Client: The target is gluconokinase from Pseudomonadota: MIVVVMGVSGCGKSTVGRMIAERLGCAFRDGDEFHSEANRAKMHAGIPLNDDDRKPWLETIRAYMDETTAGGRSLVVACSALKQRYRDVLSGPSGHVAFVYLKGDFELLQGRLAARTDHFFNPALLRSQFDALEEPADAIVVDIALPPETLVQQAVERLQARIAQRPAA

The starting nanobody is: QVQLVESGGGLVQAGGSLRLSCVVSGSNFEESVYGWYRQAPGKQRELVAAIAVAGTTDYVDSVKGRFTISKDNAKKTVYLQMNSLKPEDTADYFCNLGSVYDIGTYVWGQGTQVTVSS

Co-folded model of the target and the binder:
Amino acid sequence: MIVVVMGVSGCGKSTVGRMIAERLGCAFRDGDEFHSEANRAKMHAGIPLNDDDRKPWLETIRAYMDETTAGGRSLVVACSALKQRYRDVLSGPSGHVAFVYLKGDFELLQGRLAARTDHFFNPALLRSQFDALEEPADAIVVDIALPPETLVQQAVERLQARIAQRPAA
Amino acid sequence: QVQLVESGGGLVQAGGSLRLSCVVSGSNFEESVYGWYRQAPGKQRELVAAIAVAGTTDYVDSVKGRFTISKDNAKKTVYLQMNSLKPEDTADYFCNLGSVYDIGTYVWGQGTQVTVSS
Repeated sequence: MIVVVMGVSGCGKSTVGRMIAERLGCAFRDGDEFHSEANRAKMHAGIPLNDDDRKPWLETIRAYMDETTAGGRSLVVACSALKQRYRDVLSGPSGHVAFVYLKGDFELLQGRLAARTDHFFNPALLRSQFDALEEPADAIVVDIALPPETLVQQAVERLQARIAQRPAA
Repeated sequence: QVQLVESGGGLVQAGGSLRLSCVVSGSNFEESVYGWYRQAPGKQRELVAAIAVAGTTDYVDSVKGRFTISKDNAKKTVYLQMNSLKPEDTADYFCNLGSVYDIGTYVWGQGTQVTVSS
């Protein structure tokens, strides 16, 4: 099973993703680990990535997911995956990717991000992610206002239910 | 290198108007997030106005209805239109570029001084 934990900044993708992977007994990877050195240099310099930068990055993640599936293993990946076209690249032709969407409102997430940064936090950073977000139609949606252990349990139960409904190969 | 160069500050009487400009170079202007900040003597730097990639704006309450942030993609310029200026608006004004991917990374301009006389 391949699981992508998605959402805007501050929603807890890595924390929740690691907890889900632990419960499923599988590996966890942060999607940012797959960025090229060129992309990392842009990010460190404050230069935003465009879709030409993102496409090879998403394709690298998908290749890793395909290798994992071919080895008969499971994986949880944290990736913002805000637009449907990004999720389509991650799913590929296999279609065996489950998305877990960590949903929270702007005010909750702004508060979390401001607490992690200085008084000069720019809310337009988060606003830009909400503006880009195309909410998934076919995802496991969990509310990040819930305690982390509760939302992880809900995600794991729904993921396991999807495995039980899968046709036998 | 990303550079931000502010201009348009100066001395103005209360009730007057100024337009600040911030010319941005060395970045993908349309994919960046911008803010105007200010710092009065003896005070902490505070956000005044922000503009998201798609153009959504945010303002601190004390300037709502008086200040307007905007951008011109062709000129790679961010503006702050300041109307109905008050003496408490007196400060150094700074343009800022923030990274969506590395929230701790900001690029700052040198600032432009605005003085509002009563």

Consultant: Every structure and binding outcome discussed here comes from computational prediction, not from measurement.

Client: Numbering sequentially along each chain, the first candidate has serine in place of Ala52 and isoleucine in place of Val53 in CDR2, with phenylalanine in place of Tyr101 and isoleucine in place of Thr105 in CDR3. How does it fare?

Consultant: Predicted binding is essentially unchanged. Without its hydroxyl, the ring at position 101 trades the target's Met43 and Leu49 for Arg54 and Leu82, while Ile105 picks up target Met43. Ser52 keeps target Ala124 but loses Arg127 and Ser128, and Ile53 meets Ser128 just as valine does. Gains and losses may cancel. The starting nanobody remains the parent sequence, the one on which new substitutions are made.

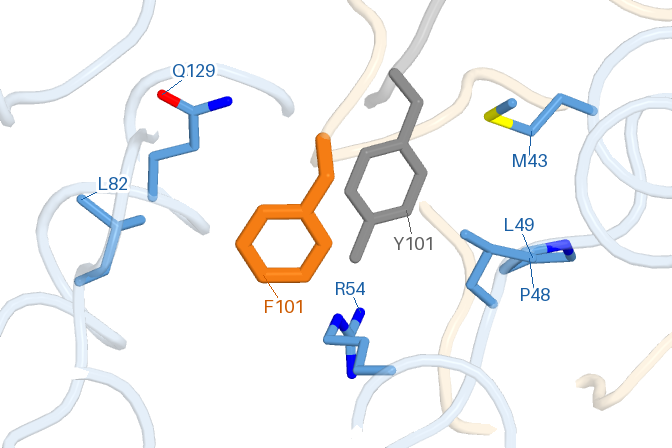
Phenylalanine in place of Tyr101, with the old side chain gray, the new one orange and target residues, including Met43, Leu49, Arg54 and Leu82, blue. Each close-up shows one of several predicted models, with close polar atoms joined by dashes; the text goes by what most predictions agree on, which may be fewer bonds.

Client: What about arginine in place of Tyr34 in CDR1 and lysine in place of Leu97 in CDR3?

Consultant: That candidate ranks far lower and is dropped. In the parent sequence, Tyr34 only grazes the target's Asn122, and Leu97 its Gly46. The candidate cannot be placed reliably on the target, so there are no new contacts to read. Long, positively charged side chains may be hard to accommodate here, but the two effects cannot be separated.

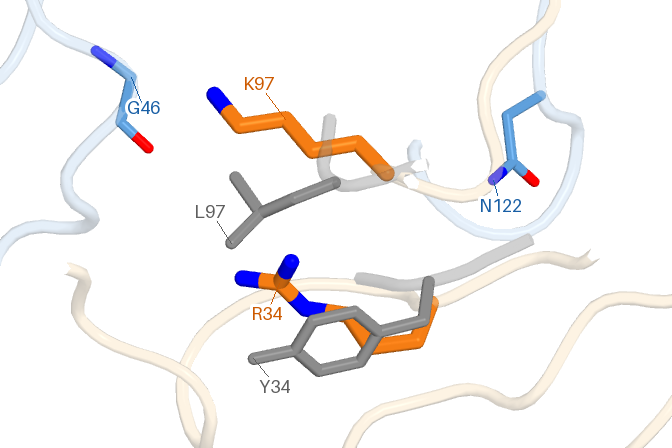
Lysine in place of Leu97 and arginine in place of Tyr34, overlaid on the parent sequence's pose beside target Gly46 and Asn122.

Client: And tyrosine in place of Ser32 in CDR1, with alanine in place of Ser99 in CDR3?

Consultant: Predicted binding is improved. Both serines make only glancing contact, whereas Tyr32 and Ala99 both rest against the target's Pro48. An aromatic ring and a methyl group suit proline's nonpolar ring better than small hydroxyl side chains do, which plausibly explains the gain. The pair shares the credit and enters the parent sequence.

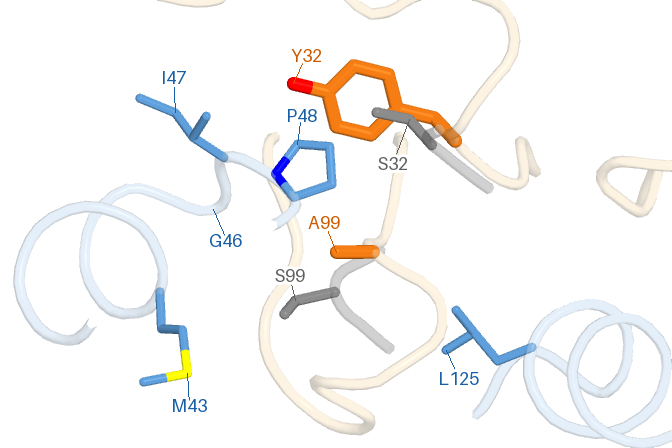
Tyrosine in place of Ser32 and alanine in place of Ser99, with target Met43, Gly46, Ile47, Pro48 and Leu125.

Client: Next comes aspartate in place of Asn28 in CDR1, plus glutamine in place of Gly98, phenylalanine in place of Tyr101 and glutamate in place of Asp102 in CDR3. What happens?

Consultant: This candidate is predicted to bind more tightly. Where Asp102 touches only the target's Met43, the longer Glu102 also reaches Leu49, hydrogen-bonds to its backbone and forms a salt bridge with Arg54. Phe101 keeps tyrosine's contact with target Leu82 and adds Arg54 and Ala132. Gln98 gains a hydrogen bond to the backbone of target Phe120, while position 28 lets go of target Pro48. No single substitution can take the credit from this comparison, and all four are carried forward.

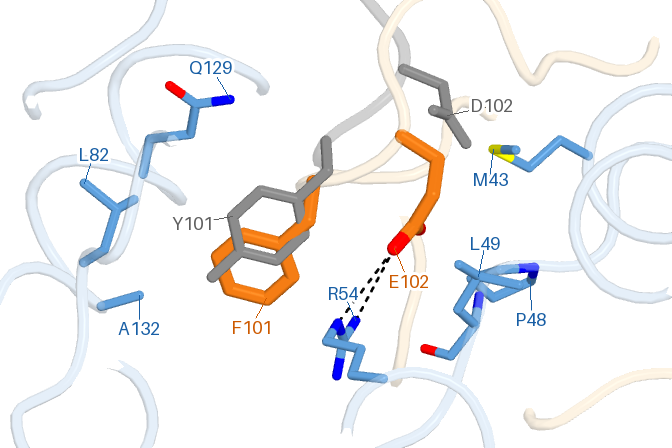
Phenylalanine in place of Tyr101 and glutamate in place of Asp102, with target residues including Met43, Leu49, Arg54, Leu82 and Ala132.

Client: Suppose the binder has phenylalanine in place of Tyr32, phenylalanine in place of Tyr34, valine in place of Ala52 and isoleucine in place of Phe101.

Consultant: Computed binding goes down sharply, and the parent sequence stays. No trustworthy arrangement of the complex emerges, so only the old contacts offer clues. Tyr32 hydrogen-bonds to the backbone of target Gly46, presumably through the hydroxyl that phenylalanine lacks. Isoleucine may also be a poor substitute for the flat ring lying against target Arg54, Leu82 and Ala132. Any of the four could contribute.

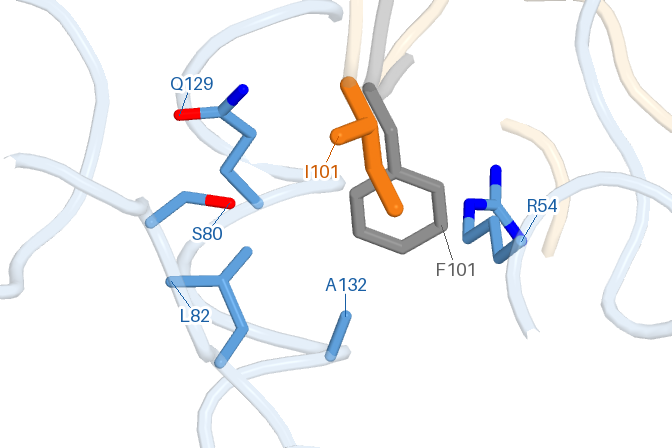
Isoleucine in place of Phe101, with target Arg54, Ser80, Leu82, Gln129 and Ala132.

Client: In CDR2, what comes of alanine in place of Val53 and leucine in place of Asp58?

Consultant: The candidate is predicted to bind more weakly, so neither is kept. Leu58 touches the target's Pro123 and Ala124 but cannot replace aspartate's salt bridge with Arg127. Ala53 retains the backbone hydrogen bond to target Ser128 while losing valine's side-chain contact. The bond from the binder's Gln98 also disappears. Lost charge pairing and lost packing are both reasonable explanations.

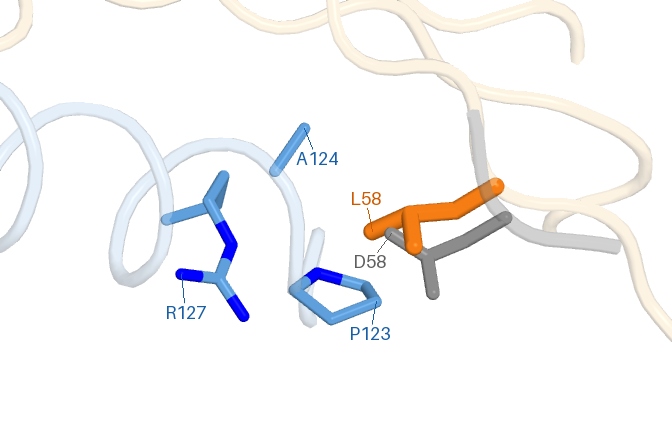
Leucine in place of Asp58, with target Pro123, Ala124 and Arg127.

Client: What does proline in place of Ile103 in CDR3 do on its own?

Consultant: It ranks higher and becomes the parent sequence. Both side chains lie against the target's Leu125, so the local contact does not explain the gain. Proline restricts the backbone and may hold the loop in a favorable shape. Elsewhere, the binder's Val2 gains a backbone-to-backbone hydrogen bond with target Ala45 and a contact with Gly46, and binder Ala50 meets target Pro123, although some contacts go, including the Gln98 hydrogen bond.

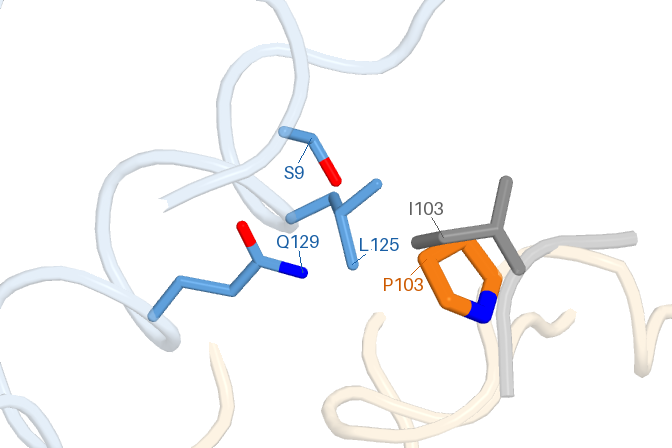
Proline in place of Ile103, with target Ser9, Leu125 and Gln129.

Client: How do serine in place of Ala52 and isoleucine in place of Thr105 behave in this background?

Consultant: Predicted binding is reduced, and the pair is set aside. Ser52 still touches the target's Ala124, and Ile105 adds target Ile47 to threonine's contacts with Met43 and Gly46. The contacts do not account for the decline. Both substitutions also appear in the neutral first candidate, so their effect may depend on the surrounding sequence.

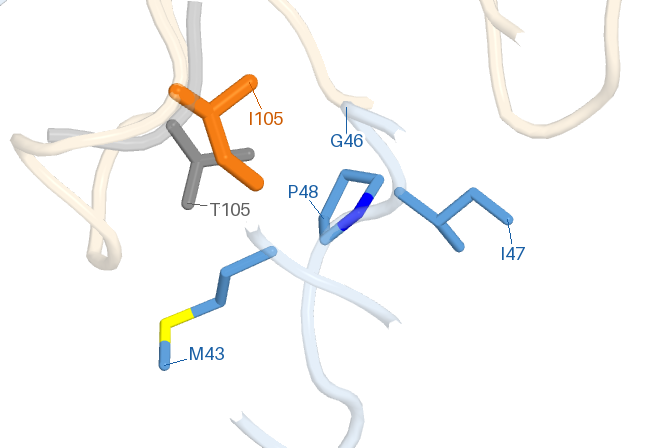
Isoleucine in place of Thr105, with target Met43, Gly46, Ile47 and Pro48.

Client: And glutamate in place of Ala52, with methionine in place of Tyr106 in CDR3?

Consultant: It ranks about level with the parent sequence, which is retained. Glu52 keeps the target's Ala124, reaches Arg127 and hydrogen-bonds to Ser128, but it also brings a negative charge near Asp131, which may offset those gains. Met106 covers target Phe120 as tyrosine does, suggesting that a flexible nonpolar side chain can serve there.

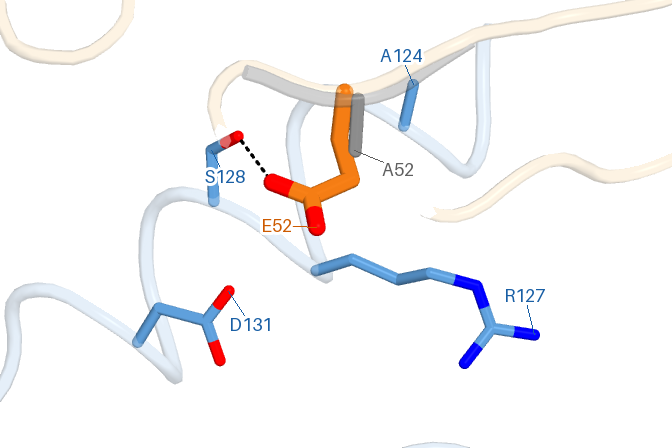
Glutamate in place of Ala52, with target Ala124, Arg127, Ser128 and Asp131.

Client: What about phenylalanine in place of Val53 alone?

Consultant: That is predicted to bind worse, so valine stays. The backbone hydrogen bond to the target's Ser128 survives, but the ring does not reproduce valine's snug contact with that residue. A compact, branched side chain seems to fit this helix surface better.

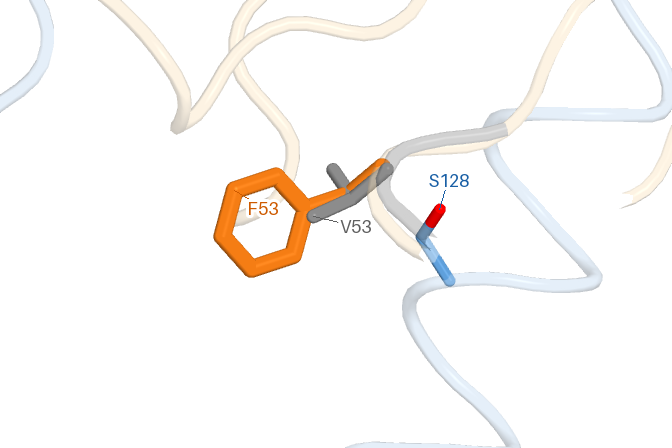
Phenylalanine in place of Val53, beside target Ser128.

Client: Another candidate combines alanine in place of Tyr34, glutamate in place of Asp58, isoleucine in place of Leu97 and isoleucine in place of Thr105. Where does it rank?

Consultant: It ranks lower, and none of these is adopted. The backbone hydrogen bond from position 34 to the target's Asn122 is lost, perhaps because the tyrosine ring helps position that backbone. Ile97 loses leucine's faint contact with target Gly46, and binder Tyr106 comes away from target Phe120. Glu58 preserves the salt bridge with target Arg127, and Ile105 has the same partners as threonine. The blame cannot be assigned to one substitution.

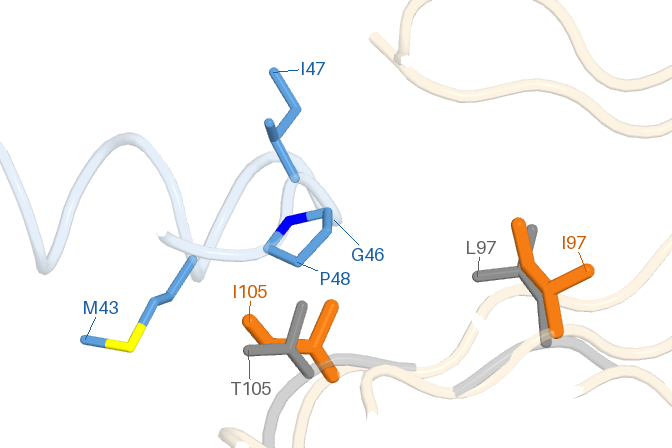
Isoleucine in place of Thr105 and isoleucine in place of Leu97, with target Met43, Gly46, Ile47 and Pro48.

Client: What if the only substitution is arginine in place of Leu97?

Consultant: Predicted binding is greatly reduced, so leucine is retained. Arginine makes a hydrogen bond to the backbone of target Gly46, which leucine merely brushes. However, the binder's Gln1 and Val2 lose their hold on the target's Ala45 and Gly46 stretch. Fitting a bulky, charged group here probably costs more than the new bond returns.

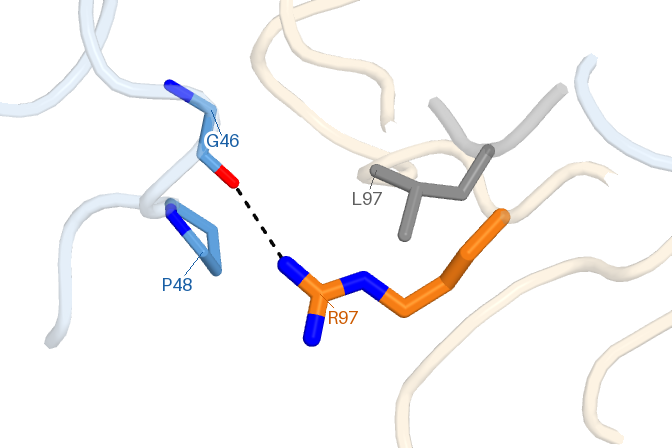
Arginine in place of Leu97, with target Gly46 and Pro48.

Client: And glutamine in place of Phe101?

Consultant: Computed binding goes down, and the parent sequence stands. Glutamine stays against the target's Arg54 and hydrogen-bonds to Tyr86, but gives up Leu82 and Ala132. Its neighbor Glu102 also loses the hydrogen bond to target Leu49. A polar bond apparently does not repay the lost nonpolar contact.

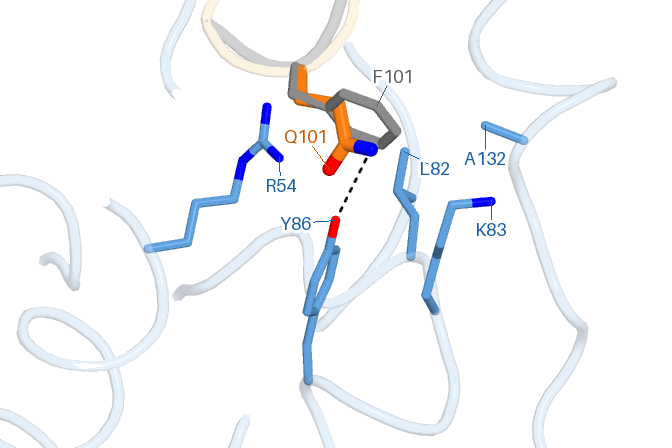
Glutamine in place of Phe101, with target Arg54, Leu82, Lys83, Tyr86 and Ala132.

Client: How about valine in place of Phe101?

Consultant: It is predicted to bind far more weakly, so phenylalanine stays. Valine touches the target's Arg54 but misses Leu82 and Ala132, and the binder's Gln1 and Val2 lose their contacts too. Being nonpolar appears insufficient without the ring's reach and flat face.

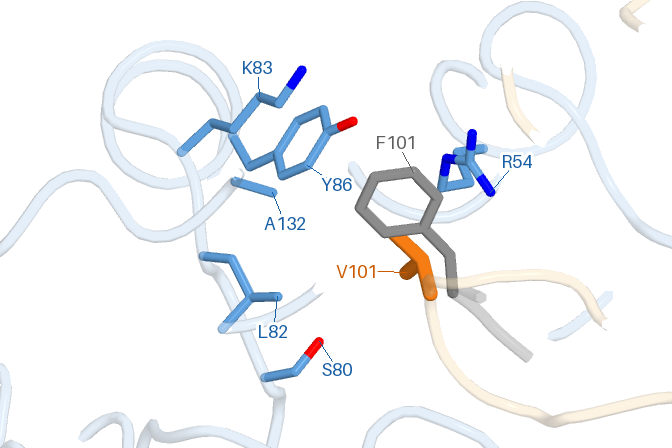
Valine in place of Phe101, with target residues including Arg54, Leu82, Tyr86 and Ala132.

Client: What follows from aspartate in place of Glu102?

Consultant: This reversal is predicted to bind worse, and glutamate is kept. Asp102 has the same target contacts here: Met43, Leu49 and its backbone, and the Arg54 salt bridge. They leave the difference unexplained, though glutamate's extra methylene may allow a less strained geometry. The result does suggest that Glu102 contributes to the earlier gain from four substitutions.

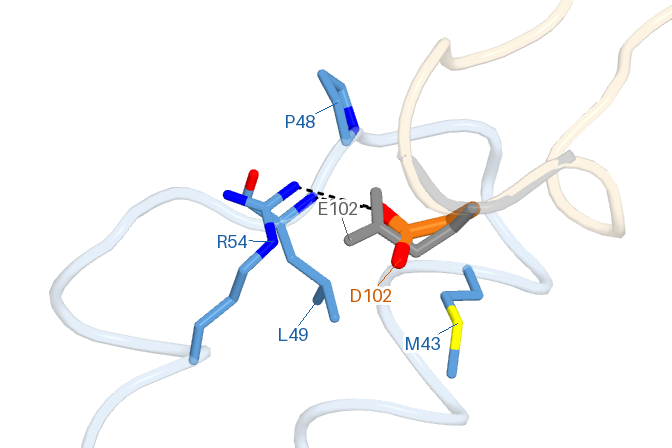
Aspartate in place of Glu102, with target Met43, Pro48, Leu49 and Arg54.

Client: Which design is best overall?

Consultant: The one that introduces Pro103, which also carries Asp28, Tyr32, Gln98, Ala99, Phe101 and Glu102. It ranks far higher than the starting nanobody, and its interface is predicted with confidence.

Its sequence is: QVQLVESGGGLVQAGGSLRLSCVVSGSDFEEYVYGWYRQAPGKQRELVAAIAVAGTTDYVDSVKGRFTISKDNAKKTVYLQMNSLKPEDTADYFCNLQAVFEPGTYVWGQGTQVTVSS

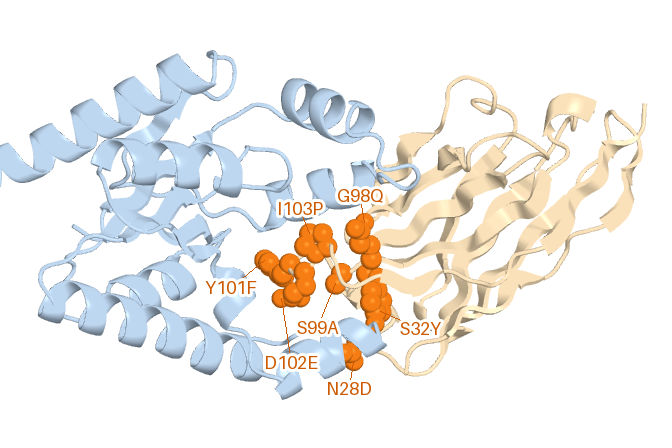
The whole final complex, with the target pale blue, the binder pale orange and side chains that differ from the start as orange spheres.

Client: So what does this target want from a binder?

Consultant: In CDR3, the predictions favor an aromatic ring at 101 spanning the target's Arg54, Leu82 and Ala132, glutamate at 102 pairing with target Arg54, and proline at 103 beside target Leu125. Single substitutions support each of these, as well as valine at 53 against target Ser128. With evidence only from combinations, they also favor Tyr32 and Ala99 around target Pro48, tyrosine at 34, and an acidic residue at 58 facing target Arg127. The binder's framework residues Tyr37 and Trp108 cover target Phe120 in both the starting and final models, though neither is varied.

The predictions argue against positive charge at 97, smaller nonaromatic side chains at 101, a bulky ring at 53 and a shorter acid at 102, and no candidate with isoleucine at 105 ranks higher. They favor keeping a side chain that fits over gaining a hydrogen bond at the expense of surrounding contacts.